User: The target is a sulfurtransferase TusA family protein from an unclassified Thiobacillus.

Target sequence: MEKKIIDARNSFCPGPLMELIAGMKAAAVGDELEVLSTEKGSASDIPEWINKVGHEVIETREEGGVWHIFVRKLK

Starting nanobody, numbered sequentially along the chain: QVQLQESGGGLVQAGGSLRLSCAASGNISDDNYMGWYRQAPGKEREFVASISFFGHTSYADSVKGRFTISRDNAKNTVYLQMNSLKPEDTAVYYCAVFLLGSEDLYEGNNYWGQGTQVTVSS

Structure prediction before any mutation:
Amino acid sequence: MEKKIIDARNSFCPGPLMELIAGMKAAAVGDELEVLSTEKGSASDIPEWINKVGHEVIETREEGGVWHIFVRKLK
Amino acid sequence: QVQLQESGGGLVQAGGSLRLSCAASGNISDDNYMGWYRQAPGKEREFVASISFFGHTSYADSVKGRFTISRDNAKNTVYLQMNSLKPEDTAVYYCAVFLLGSEDLYEGNNYWGQGTQVTVSS
């Protein structure tokens, strides 16, 4: 299991989700990824997409205008 | 292939309003973002607004409070309501679709329309 950080601050939607998708394709099953985004929509769109395609949303939190979305590749 | 057709552009006086429409046709998955970008003469194309299939919106700072993006999922159509228009909003406005979904649908994800001219006179 590896933990990876995807810094997508200063990227407009759908940029943060697209960077996460690219990171997920490169990741191994069991890896954790953290997305950093300044877009409010990321906190809703990323979890909805991750759940729909069958991965895990570990946590979503906001700190100082930055959303942190933690996910795990399951397949 | 996805094909996009913008409409609704034109000439308007400062302070006025326009509504842009963009119809997408072809093989479109439910998991997509639709958005609007613009390019003024001699400048790079810049982001204006986007909307996810689930309705979550994003706006460039320069248009917040003046522009509203919306979509009709049944028609695969995105709209941009532009209010309180300024001369600096003058540009060709491009519709874009970003397909999300299964791994097979990632490839060639970004589709662009031909653009519609918006001109705001002082």
């Amino acid at each position: 299991m590896e933990k990876k950080i995807i810094d997508a601050r200063n990227s407009f939607c759908p940029g943060p989700l697209m960077e996460l998708i690219a990171g997920m394709k490169a990741a191994a099953v069991g890896d954790e990824l953290e997305v950093l985004s300044t877009e409010k929509g990321s906190a809703s769109d990323i979890p909805e997409w991750i759940n729909k395609v069958g991965h895990e949303v570990i946590e979503t939190r906001e700190e100082g205008g930055v959303w942190h979305i933690f996910v795990r590749k399951l397949k | 292939q996805v094909q996009l057709q913008e409409s609704g552009g034109g000439l308007v006086q400062a302070g006025g309003s326009l509504r842009l429409s963009c119809a997408a046709s072809g093989n479109i998955s439910d998991d997509n973002y639709m958005g609007w970008y613009r390019q003024a003469p001699g400048k790079e194309r810049e982001f204006v607004a986007s909307i996810s299939f689930f309705g979550h919106t994003s706006y460039a700072d320069s248009v917040k409070g003046r522009f509203t993006i919306s979509r009709d999922n049944a028609k695969n159509t995105v709209y941009l309501q532009m209010n309180s228009l300024k001369p600096e909003d003058t540009a060709v406005y491009y519709c874009a679709v970003f397909l999300l979904g299964s791994e097979d649908l990632y490839e060639g994800n970004n589709y662009w329309g031909q653009g519609t001219q918006v001109t705001v006179s002082s």

Reply: All the structures and outcomes discussed here are computed, and none is measured.

User: What do F98->Y and Y106->Q, both in the binder's CDR3, do?

Reply: The modelled interface improves greatly, and this mutant becomes the running best. The starting design has no reliable placement on the target, whereas Y98 now rests against the target's P14 and M18, nonpolar side chains that suit an aromatic ring. Q106 only grazes target I21. The mutations arrive together, so neither can take the credit alone.

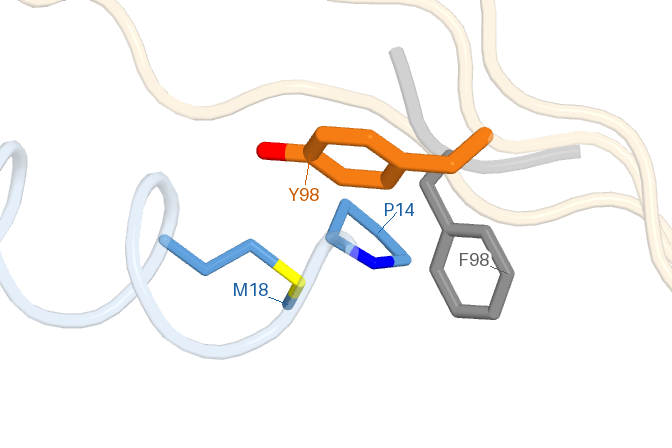
F98->Y beside target P14 and M18, with the old side chain gray, the new one orange and target residues blue. Here and below, any dashes link polar atoms that lie close in one sampled model; the text follows the consensus of the predictions, so the two can differ.

User: What about Y33->F in CDR1, F54->S in CDR2 and Y98->W?

Reply: The modelled interface holds about level, so the running best stays. F33 gives up tyrosine's hydrogen bond to target D45 but reaches L17. S54 trades packing on target E48 for a hydrogen bond to D45, and W98 keeps target P14 but loses M18. Binder F53 takes up the E48 contact and binder H56 bonds to target S44, so gains may offset losses.

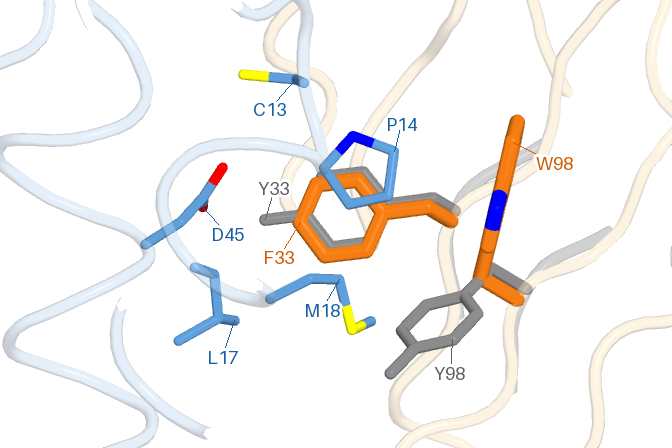
Y33->F and Y98->W with target C13, P14, L17, M18 and D45.

User: And Y98->I alone?

Reply: That mutant is a poorer predicted binder and is dropped. Isoleucine still touches the target's P14 but no longer M18. Being hydrophobic is apparently not enough here: tyrosine's longer, flat side chain spans both residues.

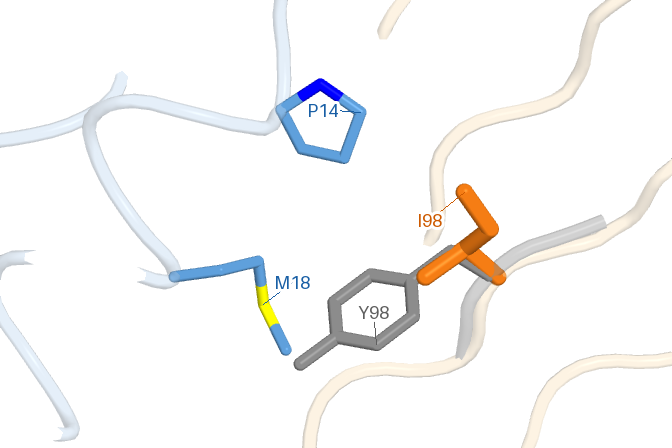
Y98->I near target P14 and M18.

User: How does H56->N in CDR2 fare?

Reply: The modelled interface improves, making this the running best. Histidine lies against target G41 and S44 and hydrogen-bonds to D45. Asparagine keeps the G41 contact and bonds to both S44 and D45. Its compact amide can donate and accept hydrogen bonds, which probably suits this polar stretch of helix.

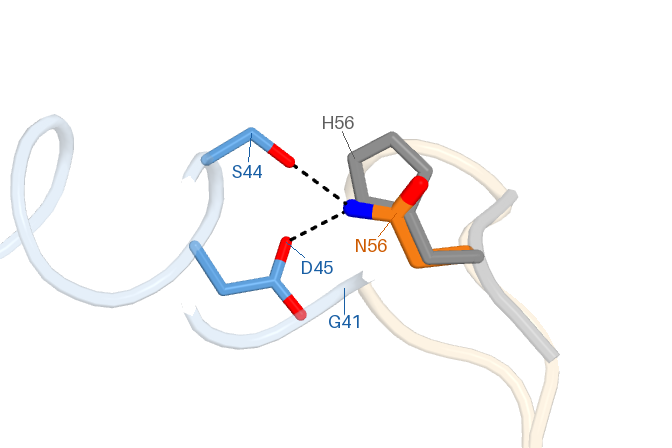
H56->N with target G41, S44 and D45.

User: What happens with L105->P in CDR3?

Reply: The modelled interface deteriorates sharply, and leucine stays. L105 packs against target M24, K25 and H55, while proline sits by K52 and V53, with a backbone hydrogen bond to W49. Some new contacts form nearby, but binder D31, Y33 and S52 lose their contacts with target W49, C13 and D45, respectively. Proline's rigid ring may reshape the loop at a cost to the other CDRs.

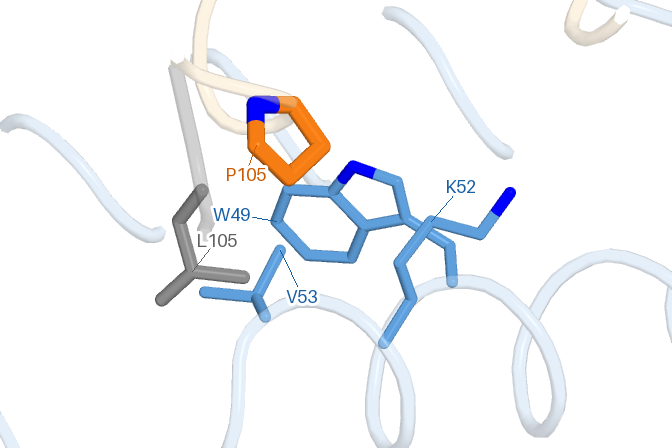
L105->P with target W49, K52 and V53, the old binder laid onto the new pose.

User: Suppose Y33->F and Y98->W are combined with Q106->Y?

Reply: The result is a far poorer predicted binder, and none of the three is kept. Y106 does reach widely, covering target I21, M24, K25 and W49 and hydrogen-bonding to H55. But F33 loses target C13 and the bond to D45, W98 loses M18, and binder D104 no longer bonds to target H55. The blame cannot be assigned to one mutation, especially as F33 and W98 also appear in the earlier mutant that holds level.

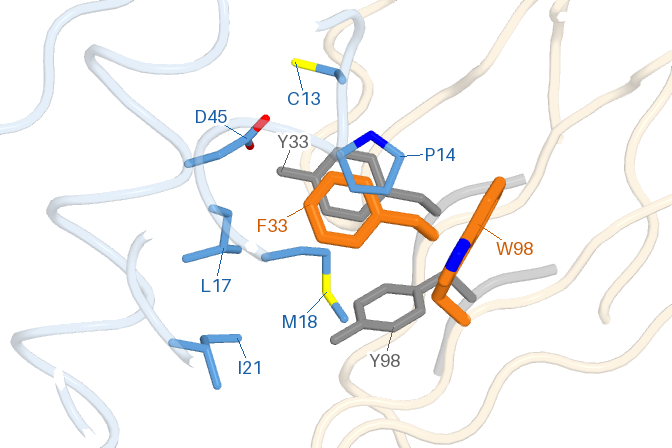
Y33->F and Y98->W with target C13, P14, L17, M18, I21 and D45.

User: What about D31->F in CDR1, with Q106->Y and G108->M in CDR3?

Reply: This mutant is a better predicted binder, and all three mutations enter the running best. F31 gives up aspartate's salt bridge to target K52 and lies against L17, E48 and W49. Y106, the starting residue restored, covers target I21, M24, K25, W49 and V53 and bonds to H55. M108 reaches target L17 and M18, where glycine makes no lasting contact. Binder L105 also settles by target W49 and K52. Fuller burial of the hydrophobic helix faces plausibly explains the gain, though no mutation is isolated.

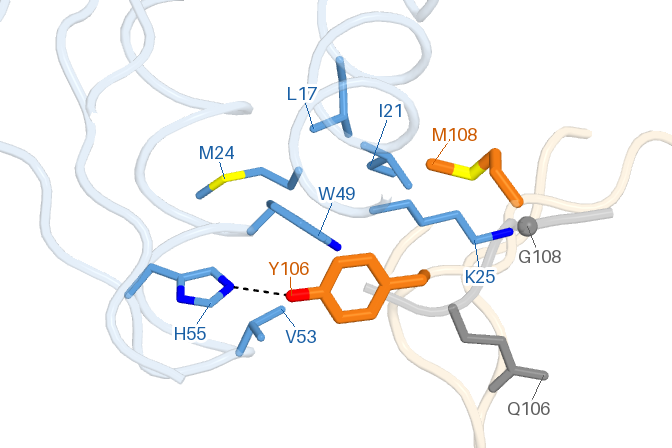
Q106->Y and G108->M with target L17, I21, M24, K25, W49, V53 and H55.

User: How do Y33->R and the CDR2 mutations T57->N and Y59->L turn out?

Reply: The modelled interface deteriorates badly, leaving the running best as it is. R33 forms a salt bridge with target D45 but abandons tyrosine's packing on C13, P14 and L17. N57 just brushes target K40, and L59 loses a faint contact with F12. The binder shifts, and its S50 no longer bonds to the backbone of target C13. Position 33 is the likeliest cause, since the other two scarcely engage the target.

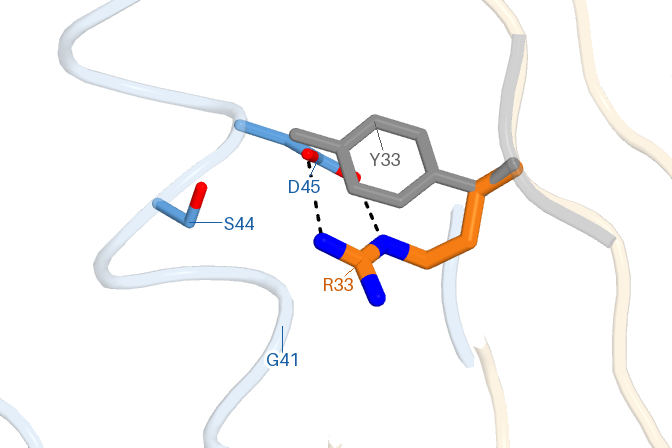
Y33->R with target G41, S44 and D45, the old binder laid onto the new pose.

User: And F31->W with E107->W in CDR3?

Reply: They give a poorer predicted binder and are set aside. W31 keeps target E48 and W49 but exchanges L17 for K52, while position 107 makes no steady contact either way. Binder L100 loses target W49 and K52, and binder M108 loses L17. The larger ring at 31 may crowd its neighbours, though an indirect effect of W107 remains possible.

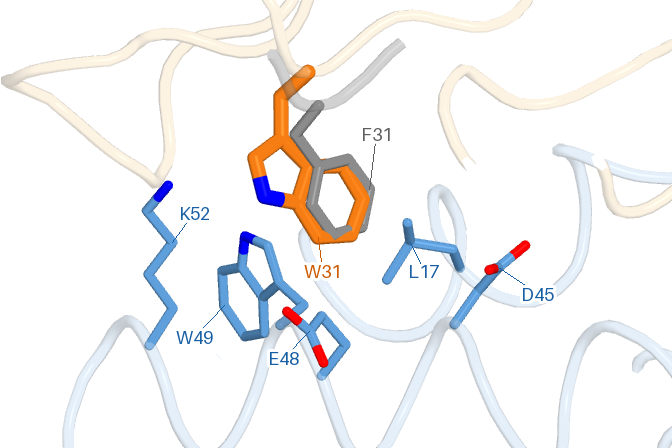
F31->W with target L17, D45, E48, W49 and K52.

User: What does F53->R in CDR2 do together with L105->P?

Reply: The modelled interface is essentially unchanged, and so is the running best. Binder position 53 has no lasting contact before or after. P105 keeps the backbone bond to target W49 and the packing on V53, but loses K52. New hydrogen bonds, from binder S52 to target D45 and from the binder's Y106 backbone to target K25, may compensate.

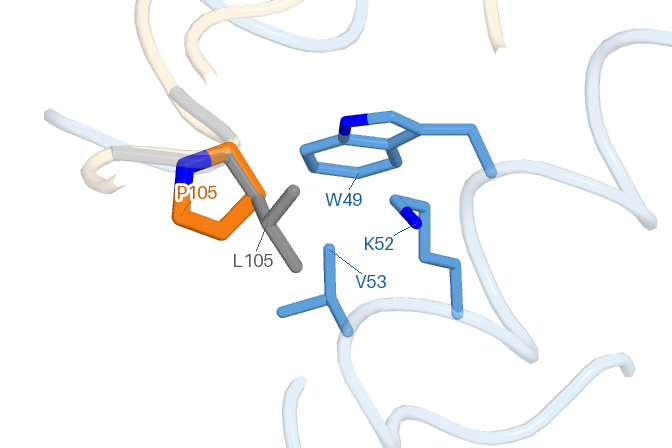
L105->P with target W49, K52 and V53.

User: What about F31->L with L105->Q?

Reply: The modelled interface deteriorates, so neither is kept. L31 touches only target K52, leaving phenylalanine's site on L17, E48 and W49. Q105 keeps target V53 and bonds to H55, but loses K52 and the backbone bond to W49. Binder L100 and Y106 also come away from target W49, which suggests that the new polar contacts cannot make up for uncovering that tryptophan.

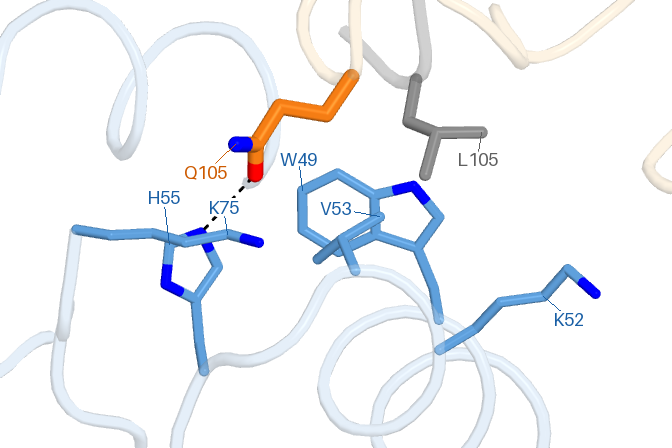
L105->Q with target W49, K52, V53, H55 and K75.

User: What comes of S58->K in CDR2 plus Y98->R?

Reply: This is a much poorer predicted binder, and it is discarded. In the running best, S58 hydrogen-bonds to target E39 and Y98 covers P14 and M18. The mutant has no reliable placement, so its contacts cannot be read. Arginine may suit that nonpolar patch badly, or lysine may be too long for serine's site.

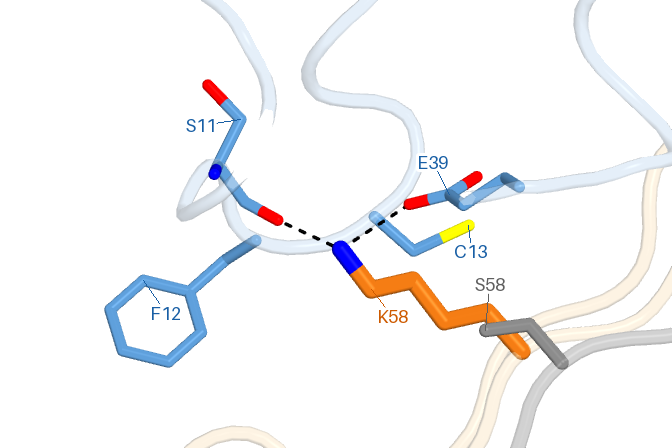
S58->K with target S11, F12, C13 and E39.

User: And N56->K by itself?

Reply: The modelled interface deteriorates, and asparagine stays. Lysine still touches target G41 but loses the hydrogen bonds to S44 and D45, and forms no salt bridge with that aspartate. Well-placed hydrogen bonding seems to matter more here than opposite charge.

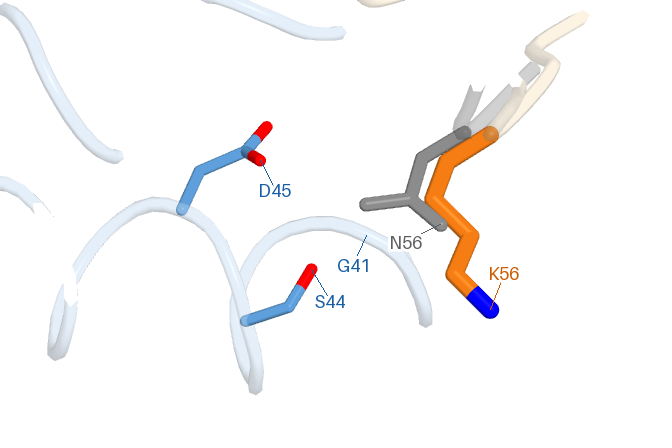
N56->K with target G41, S44 and D45.

User: What does L105->P do alone in the present running best?

Reply: It makes a poorer predicted binder and is not adopted. Proline retains the backbone bond to target W49 and the contact with V53, but loses K52. Less packing and a stiffer backbone may both contribute. The level result alongside F53->R hints that arginine offsets the cost, though it has no direct contact to explain how.

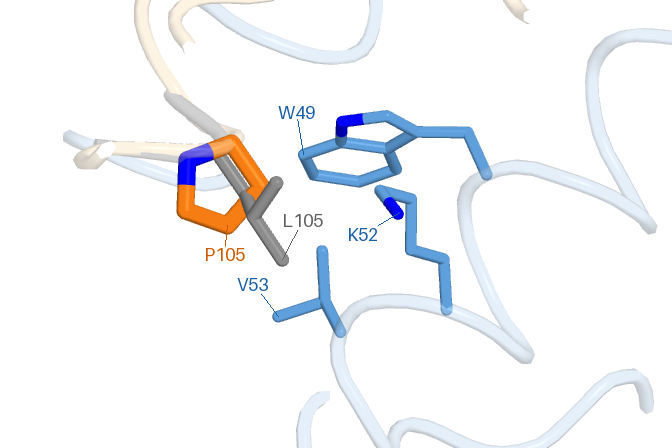
L105->P beside target W49, K52 and V53.

User: And Y33->R on its own?

Reply: The modelled interface deteriorates severely, so tyrosine remains. Arginine forms a salt bridge with target D45 and touches C13, but loses P14 and L17. Binder S50, N56 and M108 also lose their contacts with target C13, G41 and M18, respectively. This mutation alone is enough for a large setback, probably because a flexible, charged chain cannot replace the ring's packing.

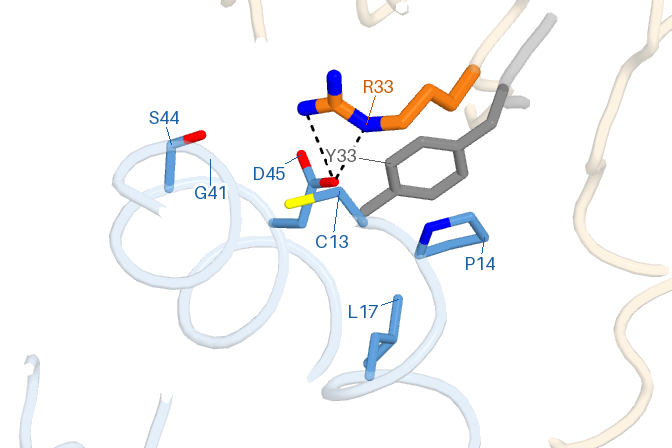
Y33->R with target C13, P14, L17, G41, S44 and D45.

User: How about S52->H in CDR2 with N56->K?

Reply: The pair yields a far poorer predicted binder and is dropped. Binder S52 only skims target D45, while histidine bonds to E48. K56 lies against target S44 but loses G41 and both of asparagine's hydrogen bonds, and binder L100 leaves target K52. The setback exceeds that of N56->K alone, so histidine's bulk may add a cost despite its new bond.

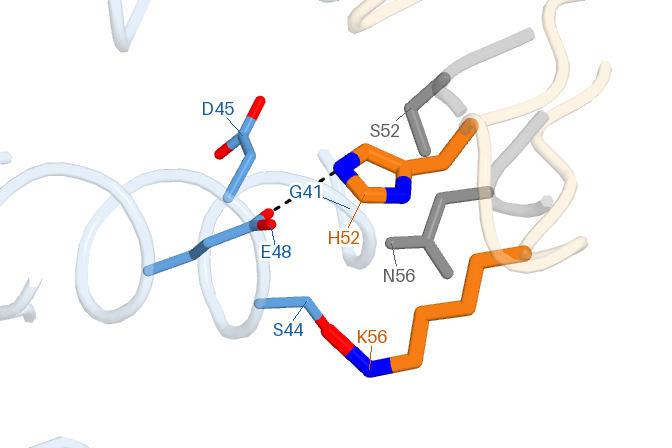
S52->H and N56->K with target G41, S44, D45 and E48.

User: What about Y59->L with L105->M?

Reply: The modelled interface stays about the same, and the running best stands. Either residue at 59 only grazes target F12. M105 reproduces leucine's backbone bond to target W49 and its packing on K52 and V53, as might be expected from another flexible, hydrophobic side chain.

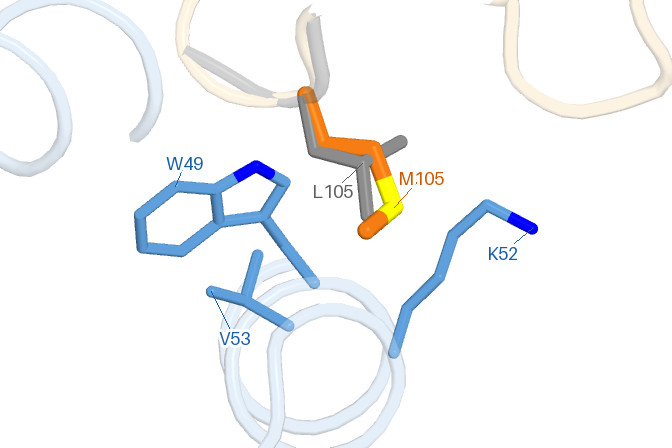
L105->M with target W49, K52 and V53.

User: Which design is best overall?

Reply: It is the one carrying D31->F, H56->N, F98->Y and G108->M, with position 106 back at its original tyrosine. It is a far better predicted binder than the start, although confidence in its modelled interface is only moderate.

Its sequence is: QVQLQESGGGLVQAGGSLRLSCAASGNISDFNYMGWYRQAPGKEREFVASISFFGNTSYADSVKGRFTISRDNAKNTVYLQMNSLKPEDTAVYYCAVYLLGSEDLYEMNNYWGQGTQVTVSS

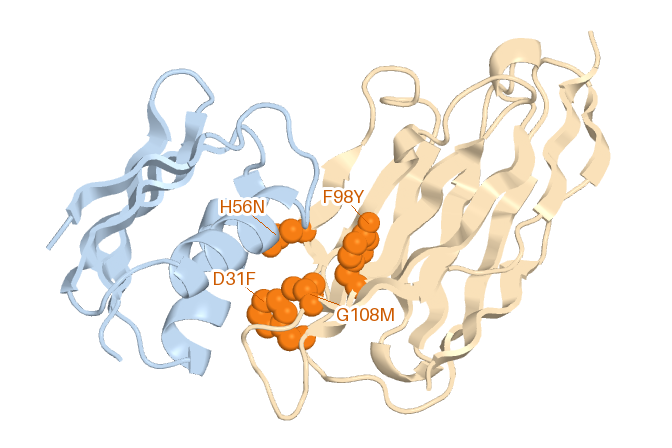
The final complex, with the target pale blue, the binder pale orange and side chains that differ from the start as orange spheres.

User: What does this target want from a binder?

Reply: The predictions favor broad aromatic and hydrophobic coverage. Binder Y33 spans target C13, P14 and L17 while bonding to D45, and binder Y98 bridges target P14 and M18. Binder F31, Y106 and M108 extend that cover across target L17, M18, I21, M24 and W49, though their support comes from a joint change. Binder L100 and L105 rest against target K52, and methionine appears tolerable at 105.

Along the polar edge, the predictions favor short hydrogen-bonding side chains. The clearest case is binder N56 at target S44 and D45, while binder S50 and S58 bond to the target's C13 backbone and E39.

They argue against arginine at binder position 33, lysine at 56, isoleucine at 98 and, in most settings, proline at 105. Mutants with leucine or tryptophan at 31 also fare worse, though each carries another mutation. Above all, they discourage adding positive charge near target D45 at the expense of ring packing or existing hydrogen bonds.